Nanobody substitutions against a DUF2185 domain-containing protein

The target is a DUF2185 domain-containing protein from a Xanthomonadales bacterium.

Target sequence: MSSKPFRLQPEQLRPIVVGYGGGIATDRIMKDGARIGYCYREHPDSAVDSGWRFFAGDESQAYVDDPTHLAYYDLNTIANYDPDIVTVIESGVGEAFERDASGQWVAIKD

Starting nanobody, numbered sequentially along the chain: QVQLVESGGGVVQAGGSLRLSCAASGSGVIIKAEAWYRQAPGNVRRLVAAIKTEDGSTNYEDSVRGRFTISRDNAENTVSLQMNSLKPEDTAIYYCNVVYQELDSQELRESWGQGTQVTVSS

Predicted structure:
Amino acid sequence: MSSKPFRLQPEQLRPIVVGYGGGIATDRIMKDGARIGYCYREHPDSAVDSGWRFFAGDESQAYVDDPTHLAYYDLNTIANYDPDIVTVIESGVGEAFERDASGQWVAIKD
Amino acid sequence: QVQLVESGGGVVQAGGSLRLSCAASGSGVIIKAEAWYRQAPGNVRRLVAAIKTEDGSTNYEDSVRGRFTISRDNAENTVSLQMNSLKPEDTAIYYCNVVYQELDSQELRESWGQGTQVTVSS
């Protein structure tokens, strides 16, 4: 198992969405440079959890089942990796989104 | 790493008050939020109150709203829970929780205290 560095350094992070709590993102996004292709908001697990879960969309089930490929991040941190989440993060619990062929967020049913 | 030390628990009669304190220690971290949880016998641990360090906003479980107050002392690096008008159903082990980010990492992490017993007798 190899430890891959984050694509951004902490000094590169800027305030984009402040005060929205934390969410889960996969290493496909945070380390491999993929855009977020799928996300959903579930009931928060803690006081700081927004409930948001972000995926590149190309992760295999085995990849996602390995907990070393996912971690918690401040939503501001995730937004630095893919600022387009700004358009969906106000959406309510139970909502899910994927990108269409043009790269725009489209609401989907869970 | 953040280490937590809770204090202030004990036995009190219904209608009484207690103040819980939690001192956080650790270097190289940014604390994002602090909270108190409680666990009654045979039950899951549940949020009681939380405070975000960024803006000081608070969140309370409905059953404690108006009776409990969470506050933070930046100079002492402590979080406190003032518990007034205590009821027997407040009897539980109370745990301090902190969510933080290490300065050289981007991940959020958690630390938990060992817990302090609060017993409210009728």
């Amino acid at each position: 198992m190899s430890s891959k560095p984050f694509r951004l350094q902490p000094e590169q992070l800027r305030p984009i969405v402040v005060g929205y709590g934390g969410g889960i993102a996969t290493d496909r996004i945070m380390k491999d440079g993929a855009r977020i292709g799928y996300c959903y908001r579930e009931h928060p697990d803690s006081a700081v959890d927004s409930g948001w879960r972000f995926f590149a969309g190309d992760e295999s089930q085995a990849y996602v089942d390995d907990p070393t490929h996912l971690a918690y991040y401040d939503l501001n941190t995730i937004a630095n990796y893919d600022p387009d989440i700004v358009t969906v993060i106000e959406s309510g619990v139970g909502e899910a989104f994927e990108r269409d062929a043009s790269g725009q967020w489209v609401a989907i049913k869970d | 790493q953040v280490q937590l030390v809770e204090s202030g628990g004990g036995v009190v009669q219904a209608g009484g008050s207690l103040r819980l304190s939690c001192a956080a220690s650790g270097s190289g971290v940014i604390i994002k939020a602090e909270a108190w949880y409680r666990q009654a016998p045979g039950n899951v641990r549940r949020l009681v109150a939380a405070i975000k360090t960024e803006d000081g906003s608070t969140n309370y479980e409905d059953s404690v709203r108006g009776r409990f107050t969470i506050s933070r002392d930046n100079a002492e690096n402590t979080v406190s829970l003032q518990m007034n008008s205590l009821k027997p159903e407040d009897t539980a082990i109370y745990y301090c929780n902190v969510v933080y980010q290490e300065l050289d990492s981007q991940e959020l992490r958690e630390s938990w205290g060992q817990g302090t017993q609060v017993t409210v007798s009728s």

All structures here are computed, so every effect on binding is a prediction rather than a measurement.

The first variant makes the binder substitutions Glu54→Ile, Leu103→Val and Leu108→Thr, and is expected to reduce affinity sharply. In the parent, the best design so far, Glu54 of CDR2 rests on target Val18 and Leu103 of CDR3 grazes target Pro10. Leu108, also in CDR3, lies against target Tyr72 and Tyr73 and forms a backbone-to-backbone hydrogen bond with Tyr72. The variant cannot be placed reliably on the target, so its contacts are unknown.

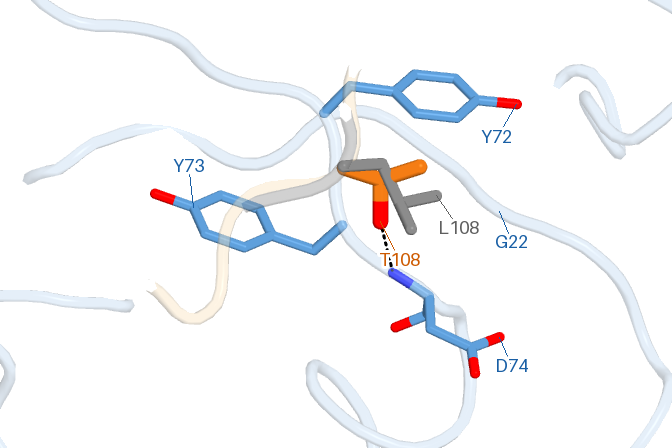
Leu108→Thr beside target Tyr72 and Tyr73, with the old side chain gray, the new one orange and target residues blue. Dashes in these pictures mark polar contacts in a single prediction; a bond that most other predictions lack is treated as absent in the text.

Leu103→Phe with Leu108→Tyr is expected to hurt badly. Both CDR3 leucines become aromatic, and no dependable binding mode emerges. A ring may be too bulky where leucine meets the target strand carrying Tyr72.

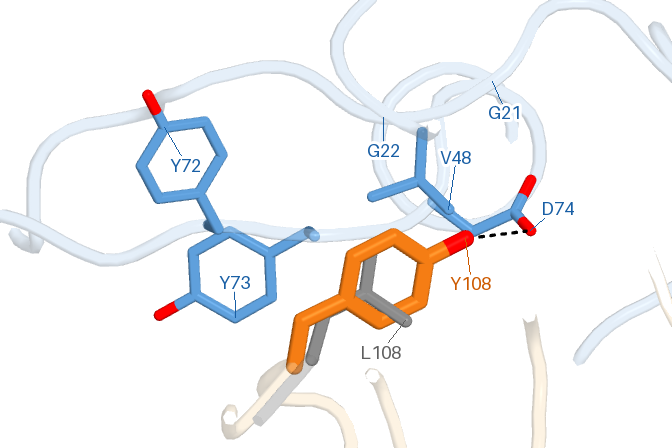
Leu108→Tyr near target Val48, Tyr72 and Tyr73.

Combining Leu103→Gly, Glu107→Arg and Leu108→Gln is expected to reduce affinity greatly. The parent's Glu107 sits against target Ala71 and Tyr73, so this variant alters neighboring CDR3 residues that meet the same strand. With its placement uncertain, the charge reversal cannot be separated from the loss of the nonpolar leucines.

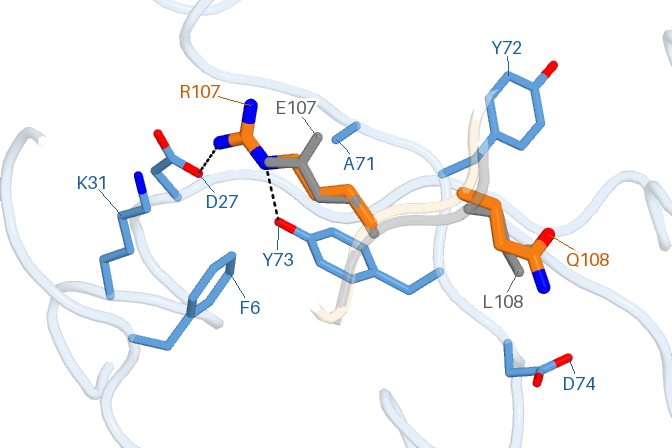
Glu107→Arg and Leu108→Gln with target Ala71, Tyr72 and Tyr73.

Glu107→Lys alone is expected to leave affinity about the same, and is not kept. Lysine lies against target Ala71 and Tyr73 as glutamate does, although binder Leu47 loses its packing with target Ala47, and binder Gln106 with target Tyr81. Since opposite charges serve similarly, the contact probably depends on the side chain's hydrocarbon stem more than its tip.

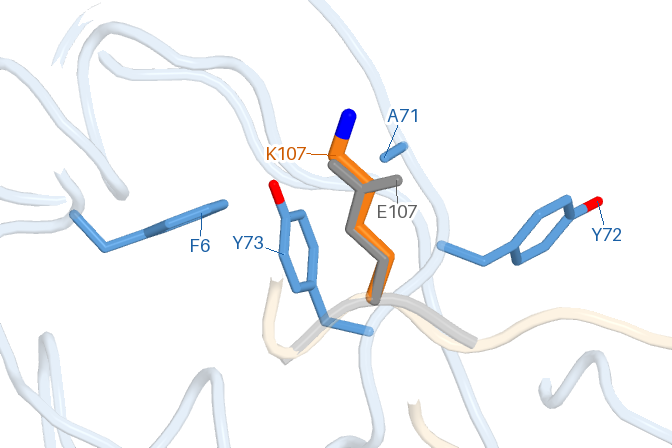
Glu107→Lys with target Phe6, Ala71 and Tyr73.

Together, Glu54→Arg, Leu103→Ser and Leu108→Phe are expected to hurt severely. No trustworthy complex shows what becomes of the contacts with target Val18, Tyr72 and Tyr73. Phenylalanine keeps position 108 hydrophobic, which hints that shape matters there, though the other substitutions could be responsible.

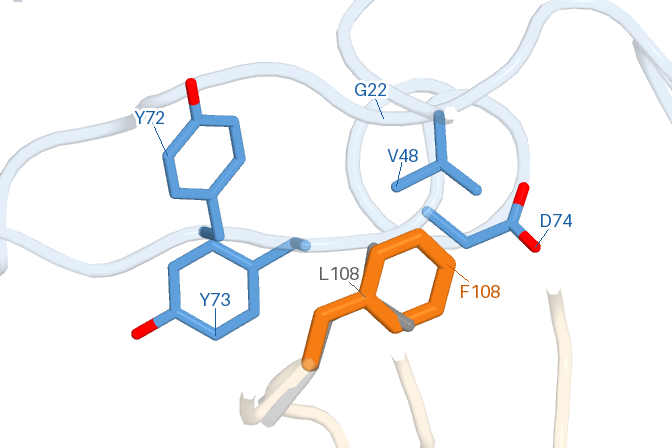
Leu108→Phe near target Val48, Tyr72 and Tyr73.

The pair Glu54→Ser and Gln106→Phe is expected to reduce affinity. In the parent's CDR3, Gln106 nestles among target Phe6, Leu13, Tyr73, Thr77 and Tyr81, hydrogen bonding to Tyr81 and to the backbone of target Leu8. A phenyl ring cannot make those bonds and may fit poorly, but the variant's position is too uncertain to tell.

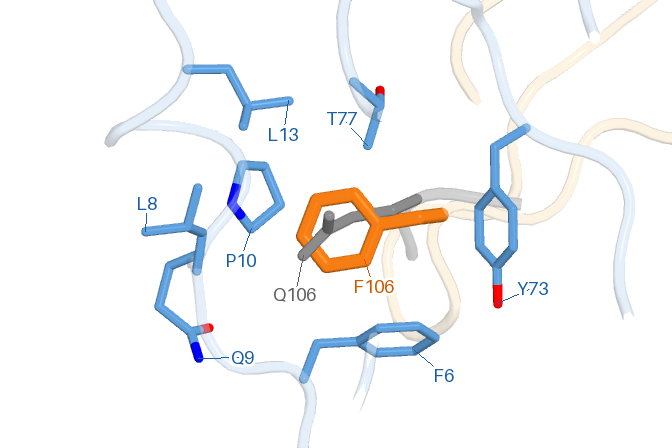
Gln106→Phe among target Phe6, Leu8, Leu13 and Tyr73.

Gln106→Glu, Glu107→Asp and Leu108→Ile are expected to reduce affinity steeply. Each looks conservative, yet no convincing complex results. Glutamate would bring charge to the largely nonpolar site around target Phe6, aspartate shortens the reach toward target Ala71, and isoleucine branches beside the backbone that pairs with target Tyr72. Any of these could contribute.

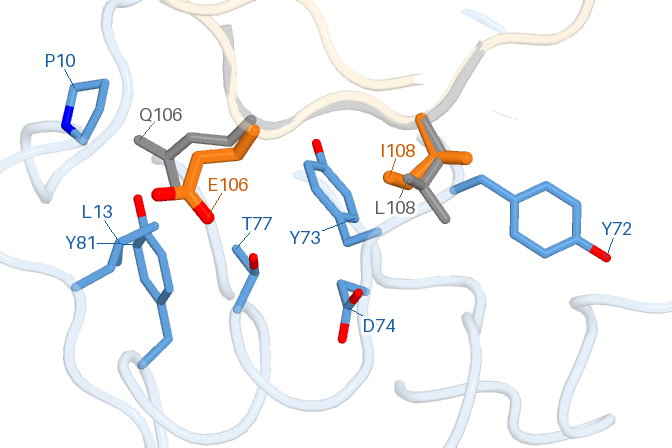
Gln106→Glu and Leu108→Ile, laid onto the parent's pose, with target Tyr72, Tyr73 and Tyr81.

A variant carrying Ala50→Asp and Leu108→Phe is expected to hurt. Ala50 of CDR2 only brushes target Ala47 in the parent, and the variant has no well-defined placement. A carboxylate could be costly to bury there, or the ring at 108 could disturb the pairing with the target strand.

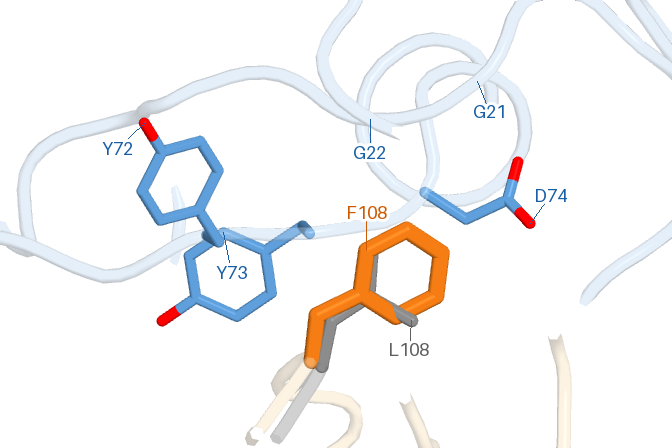
Leu108→Phe near target Gly22, Tyr72 and Tyr73.

Val99→Leu, Gln106→Tyr and Glu107→Met, all in CDR3, are expected to reduce affinity. The parent's Val99 leans on target Val48, while the variant's contacts cannot be assigned. Larger side chains at 99 and 106 may crowd the interface.

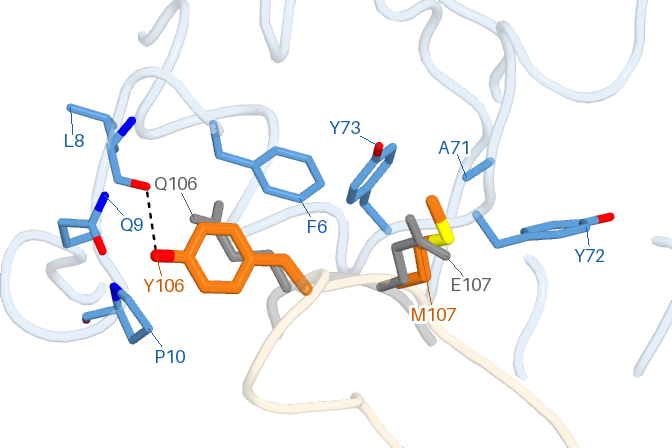
Gln106→Tyr and Glu107→Met with target Phe6, Ala71 and Tyr73.

Gly28→Asn, Leu103→Asp and Gln106→Pro are expected to enhance affinity, and this variant becomes the parent. Position 28 in CDR1 has no lasting target contact before or after, and Asp103 skims target Pro10 as leucine did. Pro106 keeps the packing against target Phe6 and Tyr73 but gives up glutamine's hydrogen bonds and wider reach, while binder Glu107 gains contact with Phe6. Proline sits well against aromatic rings and may stiffen the loop in a useful shape, although no substitution here can be credited individually.

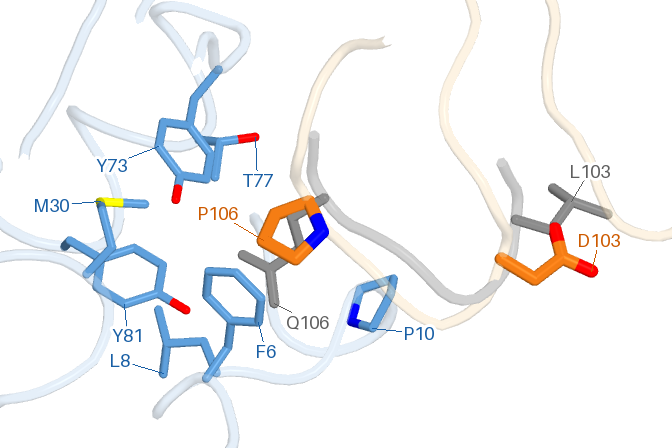
Gln106→Pro and Leu103→Asp with target Phe6, Pro10 and Tyr73.

On its own, Lys32→Tyr in CDR1 is expected to help, and it is carried forward. Lysine forms a salt bridge with target Asp74. Tyrosine instead hydrogen bonds to Asp74 and packs against both it and target Val48. The likely advantage is that one side chain now satisfies the carboxylate while covering the nonpolar surface next to it.

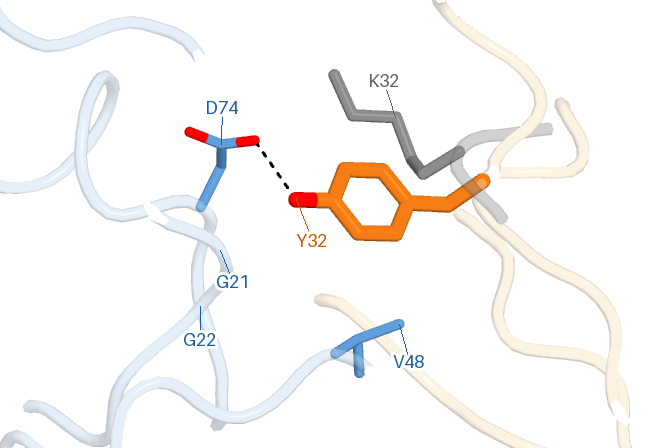
Lys32→Tyr with target Val48 and Asp74.

With Lys52→Arg, Glu54→Ser and Asp104→Asn, affinity is expected to hold roughly steady, so the parent stays. In CDR2, Arg52 turns a glancing contact with target Gly19 into a hydrogen bond to its backbone, while Ser54 loses a light touch on target Val18. In CDR3, Asn104 newly meets target Pro10. Added contacts need not bring a predicted gain.

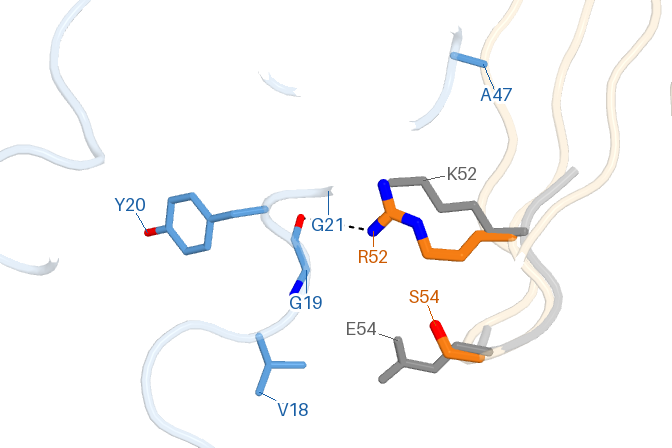
Lys52→Arg and Glu54→Ser with target Val18 and Gly19.

Ala50→Thr plus Leu108→Tyr is expected to hurt greatly. Both enlarge a side chain, one near target Ala47 and the other against target Tyr72 and Tyr73. Crowding is plausible, but there is no reliable complex to confirm it.

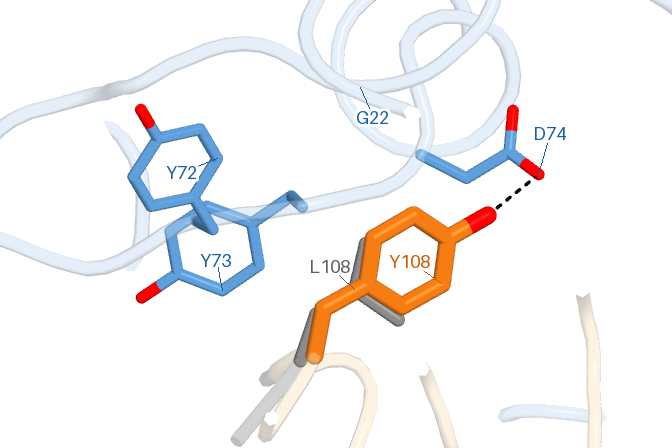
Leu108→Tyr near target Tyr72, Tyr73 and Asp74.

The reversions Asn28→Gly, Tyr32→Lys and Pro106→Gln are expected to reduce affinity. Lys32 recovers its salt bridge, Gln106 regains its hydrogen bonds, and binder Ala33 meets target Val48. However, the tyrosine's packing is gone, and binder Glu54 now lies near the like-charged target Asp74. The result agrees with the predicted benefit of Tyr32, and suggests that the restored polar contacts do not make up for what is lost.

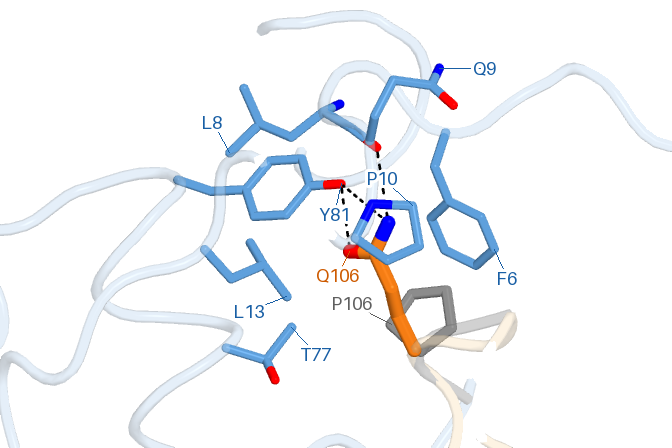
Pro106→Gln among target Phe6, Leu8, Thr77 and Tyr81.

Lys52→Met together with Tyr100→Trp is expected to enhance affinity, and both pass into the parent. Where lysine only grazes target Gly19, Met52 settles against target Val48, a good match for a flexible nonpolar chain. Position 100 in CDR3 has no persistent target contact with either ring, and binder Glu107 loses contact with target Phe6 and Tyr73. Methionine offers the more visible explanation, but tryptophan could act indirectly through the loop's shape.

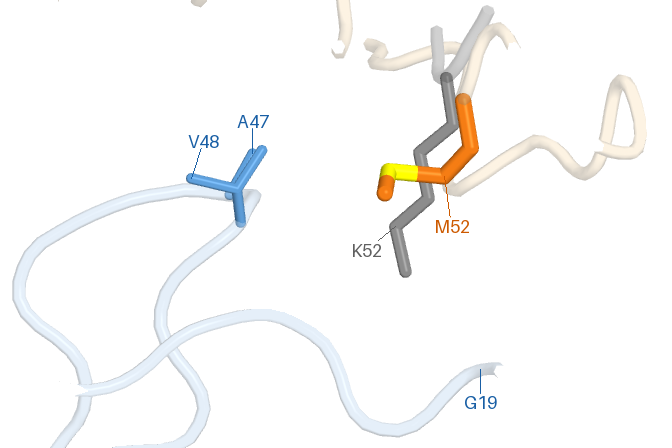
Lys52→Met with target Gly19, Ala47 and Val48.

Thr53→Ala and Glu107→Val are expected to make little difference, and neither is kept. Position 53 in CDR2 has no stable target contact either way. Glu107 rests on target Ala71, whereas Val107 also reaches target Met1, Phe6 and Tyr73. Meanwhile binder Pro106 loses a contact it makes with target Thr77 in the current parent, which may offset any gain.

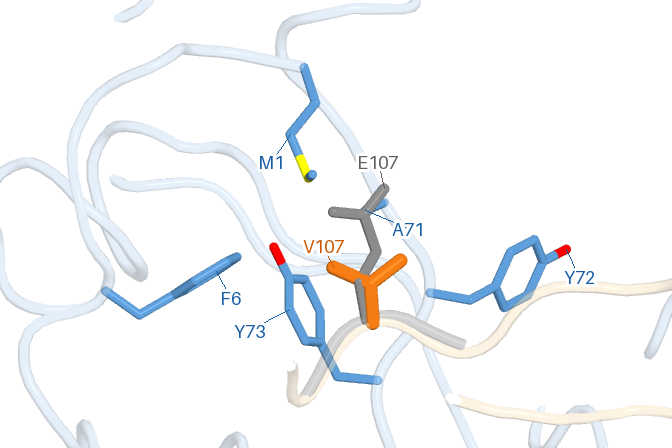
Glu107→Val with target Met1, Phe6, Ala71 and Tyr73.

Introducing Tyr32→Asn, Asp103→Glu and Leu108→His is expected to reduce affinity drastically. The variant finds no clear seat on the target. Asparagine is probably too short to span target Val48 and Asp74 as tyrosine does, and histidine puts a polar ring where leucine meets target Tyr72 and Tyr73.

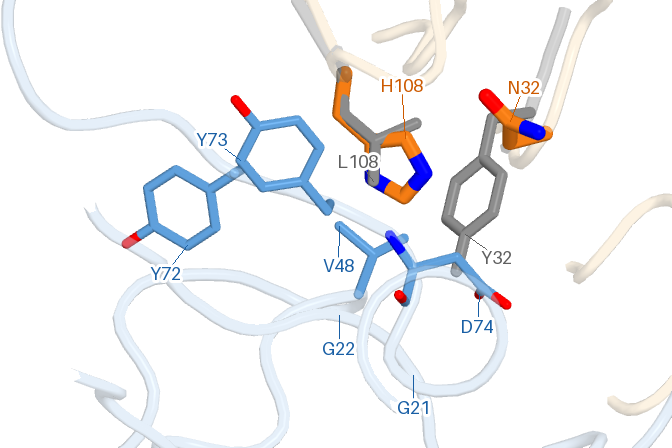
Leu108→His and Tyr32→Asn with target Val48, Tyr72, Tyr73 and Asp74.

Tyr32→Gln, Asp104→Phe and Pro106→Glu are expected to hurt severely. They remove the ring beside target Val48, add bulk where Asp104 brushes target Pro10, and place a charge where proline meets target Phe6, Tyr73 and Thr77. Without a dependable complex, their separate effects remain unresolved.

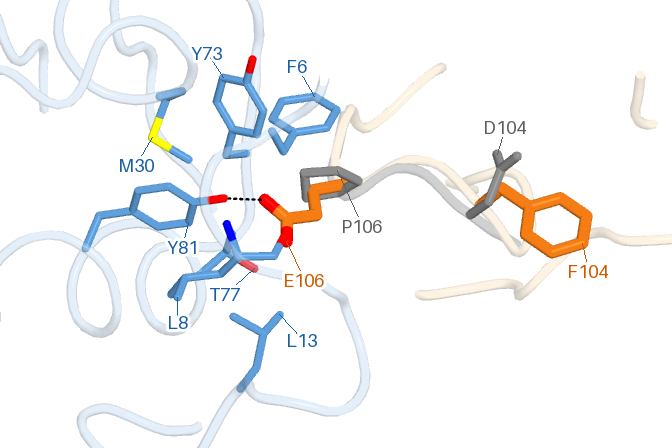
Pro106→Glu and Asp104→Phe with target Phe6, Tyr73 and Thr77.

The best design overall carries Gly28→Asn, Lys32→Tyr, Lys52→Met, Tyr100→Trp, Leu103→Asp and Gln106→Pro. Together these are expected to enhance affinity greatly over the start, with moderate confidence in the modeled interface.

Final nanobody: QVQLVESGGGVVQAGGSLRLSCAASGSNVIIYAEAWYRQAPGNVRRLVAAIMTEDGSTNYEDSVRGRFTISRDNAENTVSLQMNSLKPEDTAIYYCNVVWQEDDSPELRESWGQGTQVTVSS

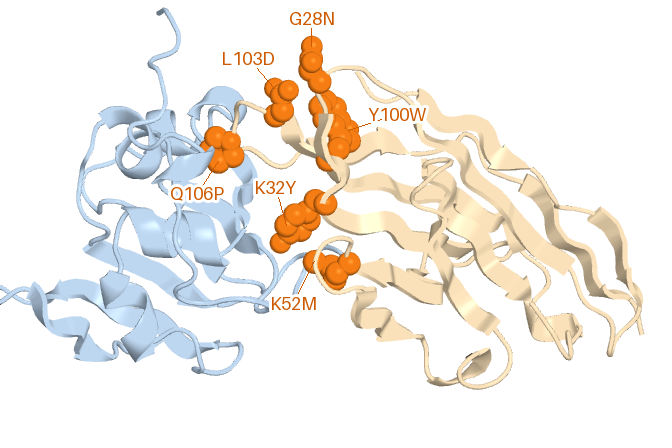
The final complex, with the target pale blue, the binder pale orange and side chains that differ from the start as orange spheres.

The predictions favor a binder whose CDR3 lies along the target strand from Ala71 to Tyr73, with binder Leu108 pairing backbones with Tyr72. Leucine is the safest choice there: every variant replacing it is expected to hurt, although each carries other substitutions too. At binder position 106, compact proline against target Phe6, Tyr73 and Thr77 belongs to the favored combination, whereas aromatics and glutamate appear only in disfavored ones. Position 107, against target Ala71, is more forgiving and accepts glutamate, lysine or valine.

The predictions also favor nonpolar cover for target Ala47 and Val48, supplied by binder Tyr32, Met52, Val99 and framework Leu47, with framework Tyr37 hydrogen bonding to the Ala47 backbone. The clearest single preference is tyrosine at binder position 32, which combines packing on Val48 with a hydrogen bond to target Asp74. Trading it for lysine or an amide, or enlarging binder Ala50, is best avoided, though the evidence on the amides and Ala50 comes only from combined substitutions.